# Reading a lysine-rich site: a nanobody against a Bacillaceae RNA-binding protein

K22 gave this site its character. It was a lysine on the target, next to a second lysine, K21, with K5, K6, K42 and K88 also within the binder's reach. Among these positive charges lay a few greasy or flat patches: I25, P39 and L85. The target was an RNA-binding protein from Bacillaceae, and the sequence shown may be only one domain of it. The binder was a nanobody, whose three loops (CDR1, CDR2 and CDR3) did most of the touching.

Everything here, structures and verdicts on binding alike, was computed by a model judging the interface; nothing was measured.

Residues are numbered sequentially along each chain as shown.

Target: MNNRKKIPLRKCIGTGEMKPKKEMIRIVRSKEGEVSIDPTGKKSGRGAYLSLSEEAINAAKKKNSLSNHLDADVPASIYDELLELAAKEKK

Starting binder: QVQLVETGGGLVQPGGSLKLSCAASGSISSFDLLGWYRQAPGKQRELVATMRGGLAFISEDSVKGRFTISRDNAKNTVYLQMNSLKPEDTAVYYCNAENWDYGDAEYWGQGTQVTVSS

Predicted starting complex, target first:
Amino acid sequence: MNNRKKIPLRKCIGTGEMKPKKEMIRIVRSKEGEVSIDPTGKKSGRGAYLSLSEEAINAAKKKNSLSNHLDADVPASIYDELLELAAKEKK
Amino acid sequence: QVQLVETGGGLVQPGGSLKLSCAASGSISSFDLLGWYRQAPGKQRELVATMRGGLAFISEDSVKGRFTISRDNAKNTVYLQMNSLKPEDTAVYYCNAENWDYGDAEYWGQGTQVTVSS
Repeated sequence: MNNRKKIPLRKCIGTGEMKPKKEMIRIVRSKEGEVSIDPTGKKSGRGAYLSLSEEAINAAKKKNSLSNHLDADVPASIYDELLELAAKEKK
Repeated sequence: QVQLVETGGGLVQPGGSLKLSCAASGSISSFDLLGWYRQAPGKQRELVATMRGGLAFISEDSVKGRFTISRDNAKNTVYLQMNSLKPEDTAVYYCNAENWDYGDAEYWGQGTQVTVSS
């Protein structure tokens, strides 16, 4: 019998595509209102998943979809950090 | 089944350094998360640092700039370099690995004691 396990999928807040969680990164707003990058997926708060690619990050920024989903201002530094992470992962 | 074994703990004076190692019984390149947690007496276990793929994350401001996580895939080993150690860094340090393909495939080492005291 084939025991292949199902890979969890999440919607990318930038592109709207369903992708494996391992291909994305979670951004979370805490109960106190702080927006941060959540690499483990375990931080408490309202979260959204975003593909770690320049295209997805810029799409989310242009559509303001991350801020709208989190109901919070997303600092420019978060987008800058996400772009740096995407560039490092490509290497 | 993967086993994780931590080494490198010990007693050190404030301002000192330690490098923790976590040897895995299998390939570490297949894990989605590889990281270090710590638990001080009377406190809950907390994330210190994690590698997500090839990306390193330090989870606490109090350790940023002092602790560095790295790995050697050929040796199946994850490291935590701890510099400028303070008494508040005293804890049992645990290696943790996760594979998200199965939801709850999570592995822990037995822990290694780090004591920072004058």

At the start, the binder's D32 and D101 formed salt bridges with K22, while E98 and E106 did so with K42. W100 lay against K21 and K22. In CDR2, R52 hydrogen-bonded to the target's backbone, and L55 and F57 covered the greasy patches.

## 1. G54→N + L55→I + N99→D + G103→D

The binder's L55, in CDR2, lay against the target's L85, K88 and E89. G54 beside it, and N99 and G103 in CDR3, had no lasting contact. Together the four edits were likely a wash, and the running best stayed the starting design. I55 kept only K88, and R52 lost its hydrogen bond to the backbone of K21. D103 just grazed K6, and N54 and D99 touched nothing. The added negative charge near so many lysines may have offset the lost contacts.

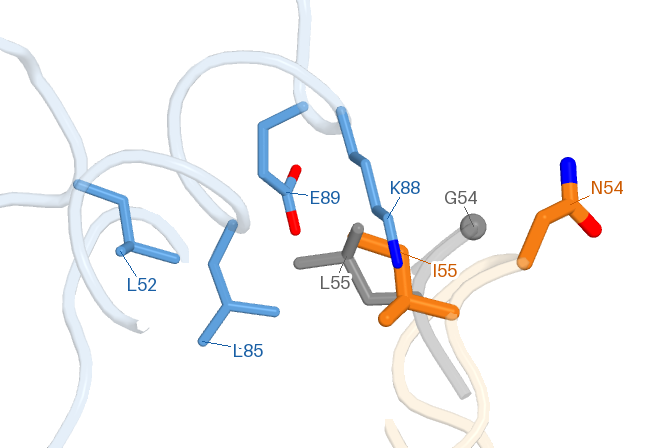
Close-up of L55→I and G54→N near target residues L52, L85, K88 and E89, with the old side chains gray, the new ones orange and the target's residues blue. Throughout, dashed lines are the polar contacts of just the one model drawn; the text counts only contacts that most of the models share.

## 2. D32→V + L55→M + D101→S + Y102→R

D32 and D101 each held K22 by a salt bridge, L55 covered L85, K88 and E89, and Y102 sat against K5. Due to these edits, the interaction was predicted to be undisturbed overall, and the running best did not change. V32 and S101 only brushed K22, and R102 only brushed K5. M55 still covered L85 and K88 and reached E84. R52 formed a new salt bridge with E89, which may have helped make up for those lost at K22.

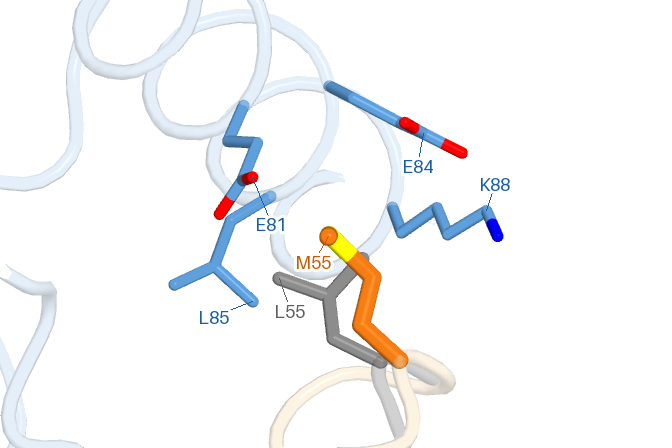
Close-up of L55→M near target residues E81, E84, L85 and K88, with the old binder laid onto the new pose.

## 3. W100→L

W100, in CDR3, spread its aromatic side chain over K21 and K22. Note on W100→L: predicted binding went up, and the edit was carried forward. L100 still touched K22, and its own backbone hydrogen-bonded to K21. D101 and Y102 now reached I7, and D101 hydrogen-bonded to the backbone of K21. The cost was two salt bridges to K22, from D32 and D101. The new contacts probably outweighed that loss.

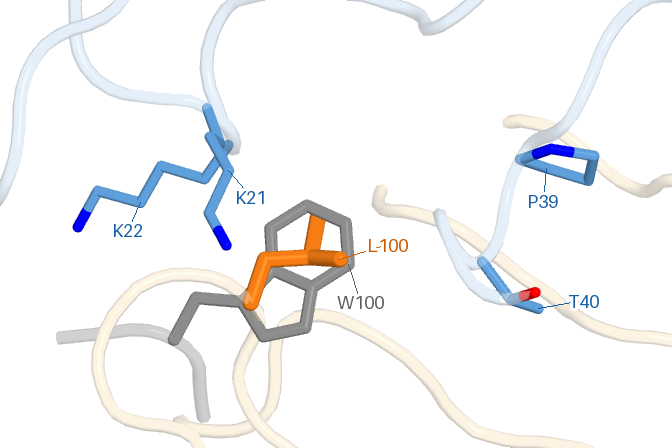
Close-up of W100→L near target residues K21, K22, P39 and T40.

## 4. R52→K

In CDR2, the side chain of R52 hydrogen-bonded to the backbone of K21, M24 and P39. Against the running best, R52→K likely tied on binding, so R52 stayed. K52 kept only the bond to M24. D101 regained its salt bridge with K22, but the CDR3 hydrogen bonds to K21 disappeared. Lysine, like arginine, is long, positively charged and able to hydrogen-bond, which may be why the swap was tolerated.

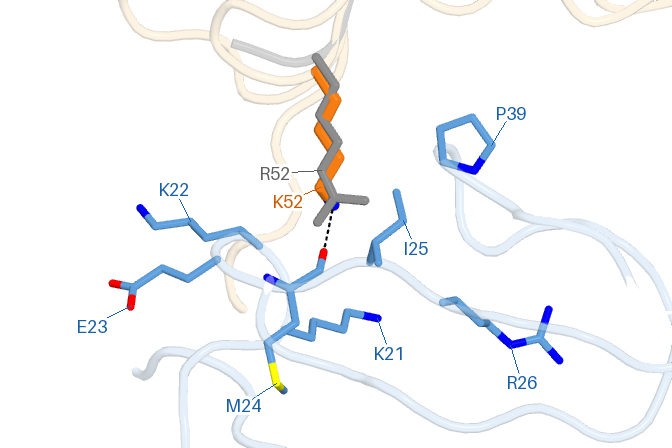
Close-up of R52→K near target residues K21, K22, E23, M24, I25, R26 and P39.

## 5. T50→Y + R52→V + D101→L + E106→W

T50 touched P39, R52 held the target's backbone, D101 met I7 and K22, and E106 paired with K42. Following these edits, the complex with the target was predicted to be far less stable, and none was kept. The model did not settle on a trustworthy pose, so no new contacts can be read. Three of the edits replaced charged side chains with uncharged ones on a lysine-rich surface, a plausible part of the trouble, though the four cannot be separated.

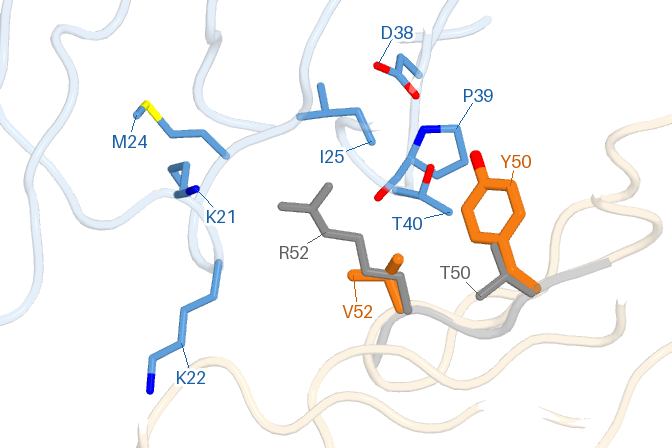
Close-up of R52→V and T50→Y near target residues K21, K22, M24, I25, D38, P39 and T40, with the mutant laid onto the earlier design's pose.

## 6. G54→R

G54, in CDR2, has no side chain and made no lasting contact with the target. G54→R was likely an improvement, and it joined W100→L in the running best. The side chain of R54 hydrogen-bonded to the backbone of K88, E89 and K91 and lay along K91. A long, polar side chain probably gained contacts that glycine could not make, despite the like charges nearby.

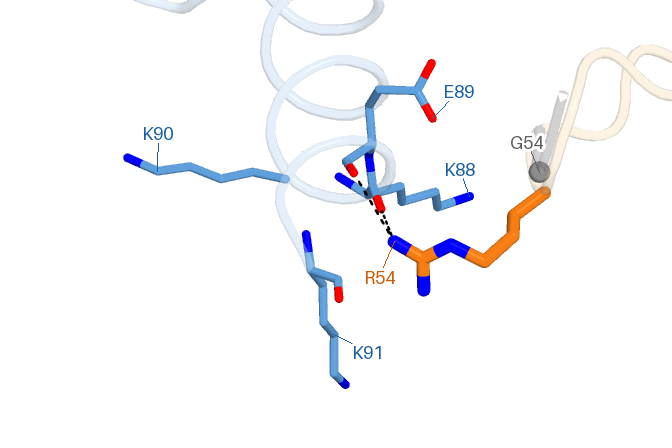
Close-up of G54→R near target residues K88, E89, K90 and K91.

## 7. D32→E + L100→A + Y102→F + D104→E

D32 and L100 lay against K22, Y102 touched K5 and I7, and D104 formed a salt bridge with K5. Due to these edits, the interaction was predicted to be badly undermined, and all four were dropped. E32 stayed on K22, but A100 and E104 met nothing, and F102 scarcely reached K5. The thinning of CDR3 contacts fits the result, but this mutant could not say which edit mattered most.

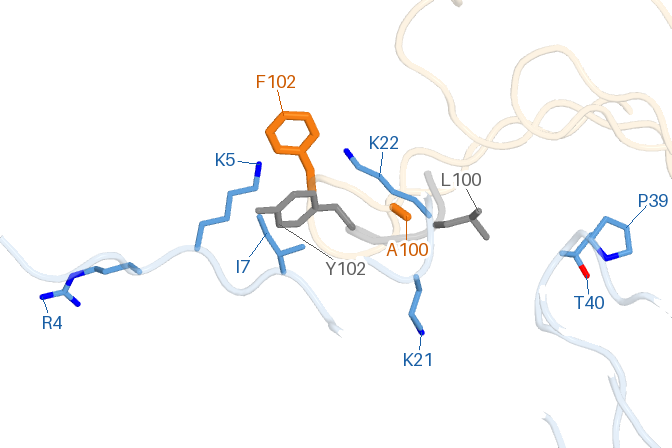
Close-up of Y102→F and L100→A near target residues R4, K5, I7, K21, K22, P39 and T40.

## 8. D32→R + L100→I + D101→G + Y102→G

D32 and L100 touched K22, D101 met I7, K22 and the backbone of K21, and Y102 touched K5 and I7. Note on this mutant: predicted binding went down, and the running best stood. R32 put a positive charge close to K22, which would be expected to repel it. I100 and G101 lost the target, and G102 only skimmed I7. Glycine has no side chain with which to replace those contacts.

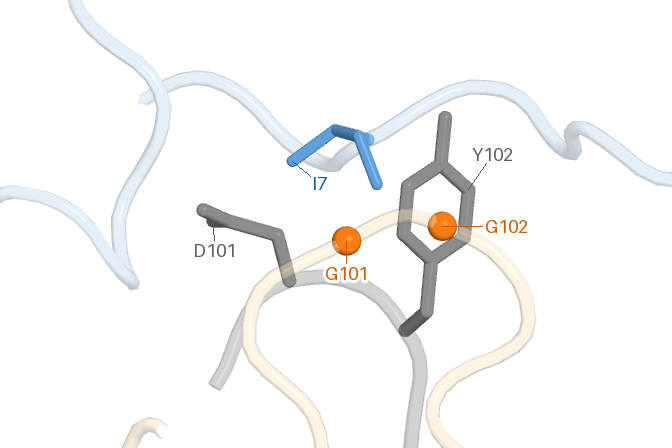
Close-up of D101→G and Y102→G near target residue I7, with the old binder laid onto the new pose.

## 9. R52→I + E98→R + Y102→L + D104→G

R52 hydrogen-bonded to the backbone of K21, K22 and M24. E98 paired with K42, D104 with K5, and Y102 touched K5 and I7. Against the running best, this mutant likely lost on binding, and nothing was carried forward. I52 rested on P39 and L85, while R98 hydrogen-bonded to the backbone of K22. L102 hardly met E23, and G104 met nothing. Two acids had gone from a lysine-rich site, which may have contributed. The binder also sat differently, so contacts cannot be compared one for one.

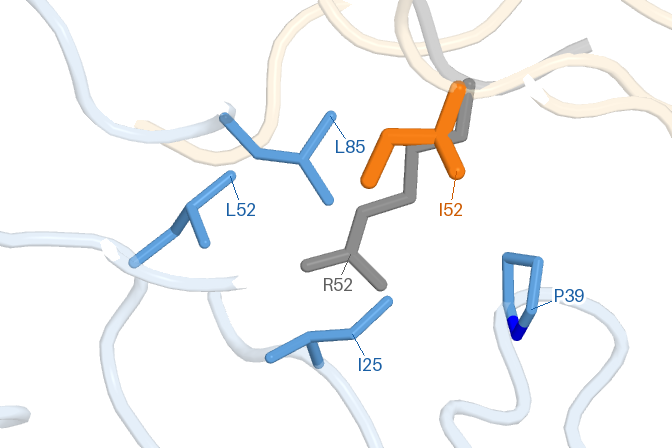
Close-up of R52→I near target residues I25, P39, L52 and L85, with the old binder laid onto the new pose.

## 10. L100→A

L100 lay against K22, and its backbone hydrogen-bonded to K21. Following L100→A, the complex with the target was predicted to be less stable, so L100 stayed. A100 made only a faint contact with K21. With this edit alone, the likely reason was simple: alanine's side chain was too small to cover what leucine had covered.

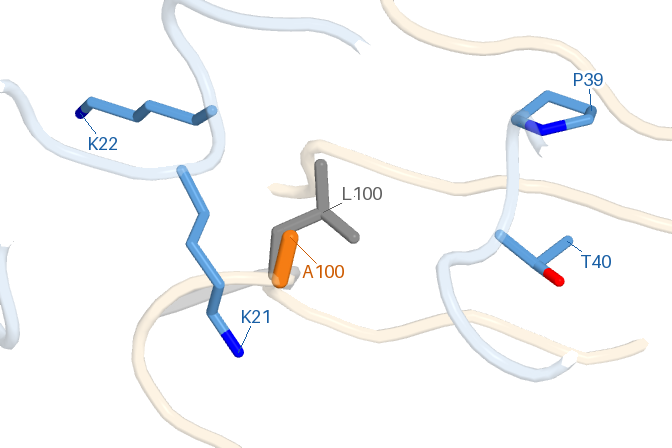
Close-up of L100→A near target residues K21, K22, P39 and T40.

## 11. R52→A

R52 still hydrogen-bonded to the backbone of K21, K22 and M24. R52→A was likely a severe setback, and R52 was retained. A52 touched nothing. T50 gained T40, and Y102 formed a backbone-to-backbone hydrogen bond with K6, but D101 lost I7 and Y102 lost K5. Alanine's side chain cannot hydrogen-bond, which probably explains much of the drop.

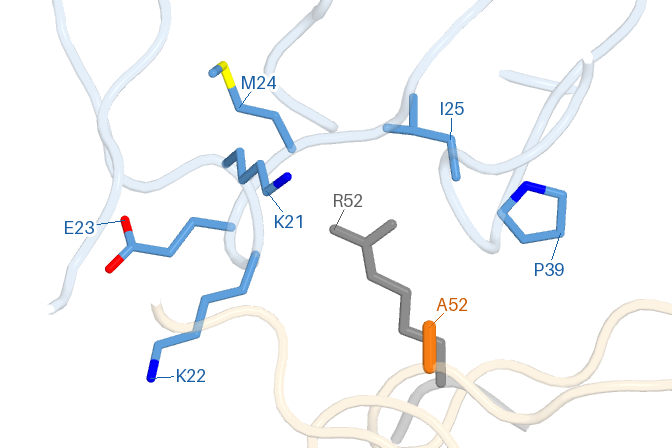
Close-up of R52→A near target residues K21, K22, E23, M24, I25 and P39.

## 12. R52→K

This edit returned, now with R54 present in the running best. R52 again held the backbone of K21, K22 and M24. Due to R52→K, the interaction was predicted to be undisturbed, and the running best kept its arginine. K52 rested against K22 and hydrogen-bonded to the backbone of M24. Keeping a long side chain that could hydrogen-bond was probably enough here, even with fewer such bonds.

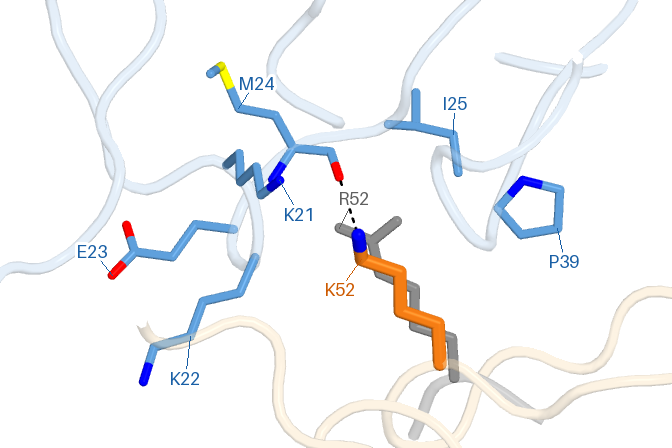
Close-up of R52→K near target residues K21, K22, E23, M24, I25 and P39.

## 13. R52→Y + F57→L + D101→E + Y102→V

R52 held the target's backbone, and F57 covered I25, P39 and L85. D101 met I7, K22 and the backbone of K21, and Y102 touched K5 and I7. Note on this mutant: predicted binding went down steeply, and all four edits were dropped. No reliable pose emerged, so the new contacts are unknown. Two aromatic side chains and the arginine had been lost at once, and the damage cannot be assigned to any one of them.

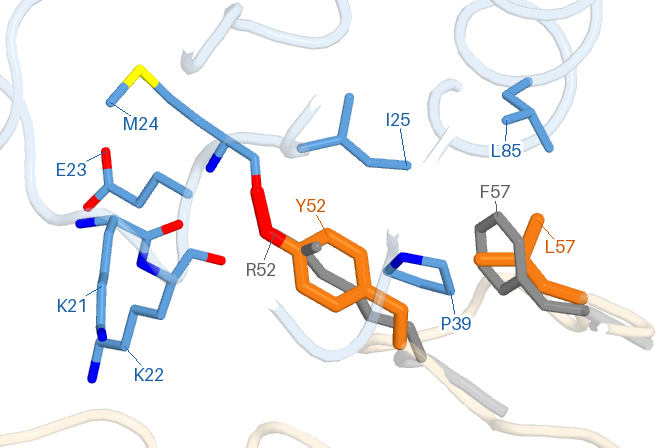
Close-up of R52→Y and F57→L near target residues K21, K22, E23, M24, I25, P39 and L85.

## 14. L100→T

L100 touched K22 and hydrogen-bonded through its backbone to K21. Against the running best, L100→T likely lost on binding, and L100 remained. T100 only grazed K22. T50 gained T40 and R52 gained P39, apparently not enough to compensate. Threonine is smaller and more polar than leucine, so it probably covered the lysine less well.

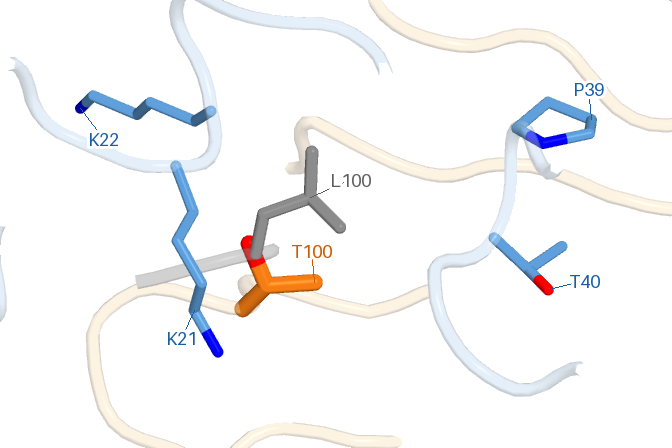
Close-up of L100→T near target residues K21, K22, P39 and T40.

## 15. R52→L + R54→N + A56→P + L100→W

R52 and R54 both hydrogen-bonded to the target's backbone, R54 at K88, E89 and K91. L100 touched K22, and A56 touched nothing. Following these edits, the complex with the target was predicted to be far less stable, and the running best was unchanged. L52 lay on I25 and P39, W100 covered K21 and K22, and D104 gained a salt bridge with K21. N54 and P56 met nothing. Losing the hydrogen bonds of both arginines probably hurt, though the edits came together.

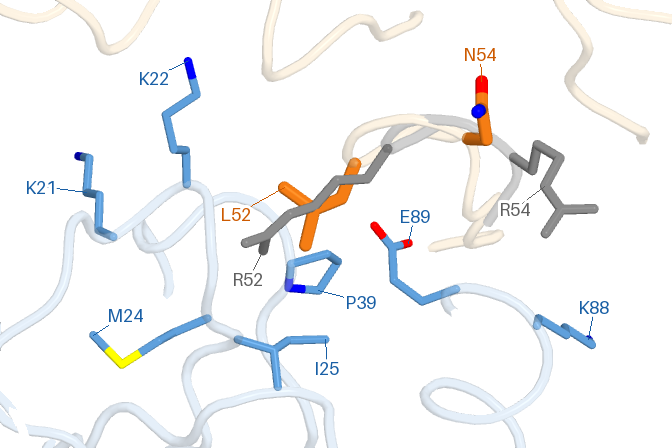
Close-up of R52→L and R54→N near target residues K21, K22, M24, I25, P39, K88 and E89.

## 16. F31→L + D32→T + R52→K + L100→W

F31, in CDR1, had no lasting contact, and D32 lay against K22. R52 held the backbone of K21, K22 and M24, and L100 touched K22. This mutant was likely an improvement, and all four edits were carried forward alongside R54. T32 stayed on K22, and L31 still touched nothing. K52 hydrogen-bonded to the backbone of K22 and M24. W100 covered K21, K22 and T40, and D104 paired with K21. Tryptophan's broad surface may have helped, but the gain belongs to the group.

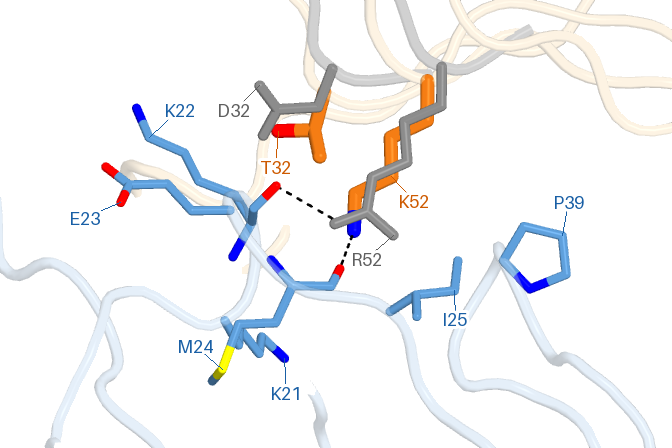
Close-up of R52→K and D32→T near target residues K21, K22, E23, M24, I25 and P39.

## 17. L55→F

L55 covered L85, K88 and E89. Due to L55→F, the interaction was predicted to be badly undermined, and L55 stayed. F55 touched the same three residues, and F57 even gained I37, so the contacts do not explain the drop. Phenylalanine is bulkier than leucine and may have fitted less comfortably.

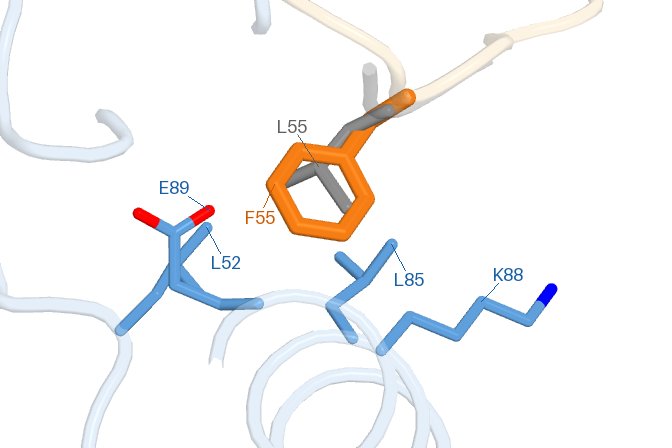
Close-up of L55→F near target residues L52, L85, K88 and E89.

## 18. L55→I

L55 again began against L85, K88 and E89. Note on L55→I: predicted binding went down, and the running best kept its leucine. I55 held L85 and E89 but lost K88. Isoleucine is as greasy as leucine but differently branched, so shape probably mattered here.

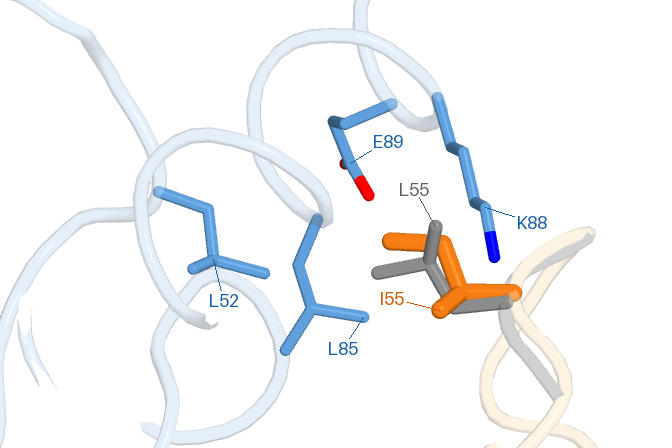
Close-up of L55→I near target residues L52, L85, K88 and E89.

## The final design

The overall best was the mutant from section 16, predicted to bind far better than the start. It differed by F31→L, D32→T, R52→K and G54→R; position 100 had returned to tryptophan.

Final binder: QVQLVETGGGLVQPGGSLKLSCAASGSISSLTLLGWYRQAPGKQRELVATMKGRLAFISEDSVKGRFTISRDNAKNTVYLQMNSLKPEDTAVYYCNAENWDYGDAEYWGQGTQVTVSS

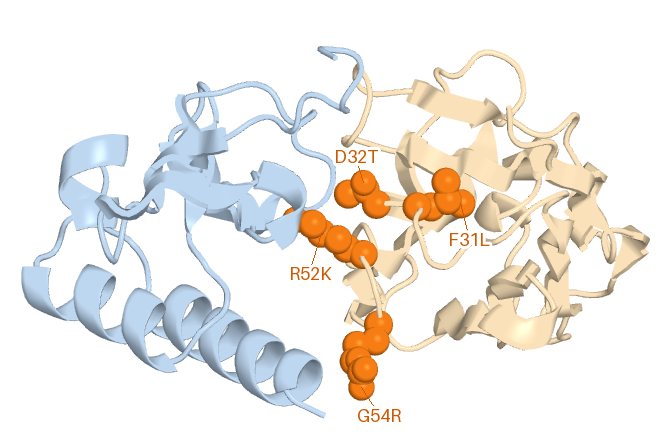
The whole final complex, with the target pale blue, the binder pale orange and the side chains that differ from the start shown as orange spheres.

## What this target wants from a binder

The predictions favored a binder that held the target's backbone from CDR2 and covered its lysines from CDR3. Position 52 needed a long side chain that could hydrogen-bond: arginine and lysine tied twice, while alanine alone was far worse. Valine, isoleucine, tyrosine and leucine there appeared only in losing groups. At 54, arginine was the clearest single gain, reaching the backbone near the end of the target.

Position 55 favored leucine. Isoleucine and phenylalanine each lost when tried alone, although isoleucine and methionine had tied within earlier groups. Position 100 favored a large, greasy side chain, since alanine and threonine alone both lost. Leucine beat tryptophan early, yet tryptophan came back in a winning group, so the better choice probably depends on its neighbors.

Acids suited the lysines: in the final model E98 and E106 paired with K42, D101 with K22 and D104 with K21. Their importance is less certain, because they were changed only in groups, one of which tied without D101. F57, covering I25, P39 and L85, also looked worth keeping, but was never tested alone. Position 32 was more forgiving, with threonine in the final design.

What the predictions advised against was shrinking the side chain at 52 or 100, reshaping 55, or placing a positive charge beside the lysines unless, like R54, it could also hold the backbone.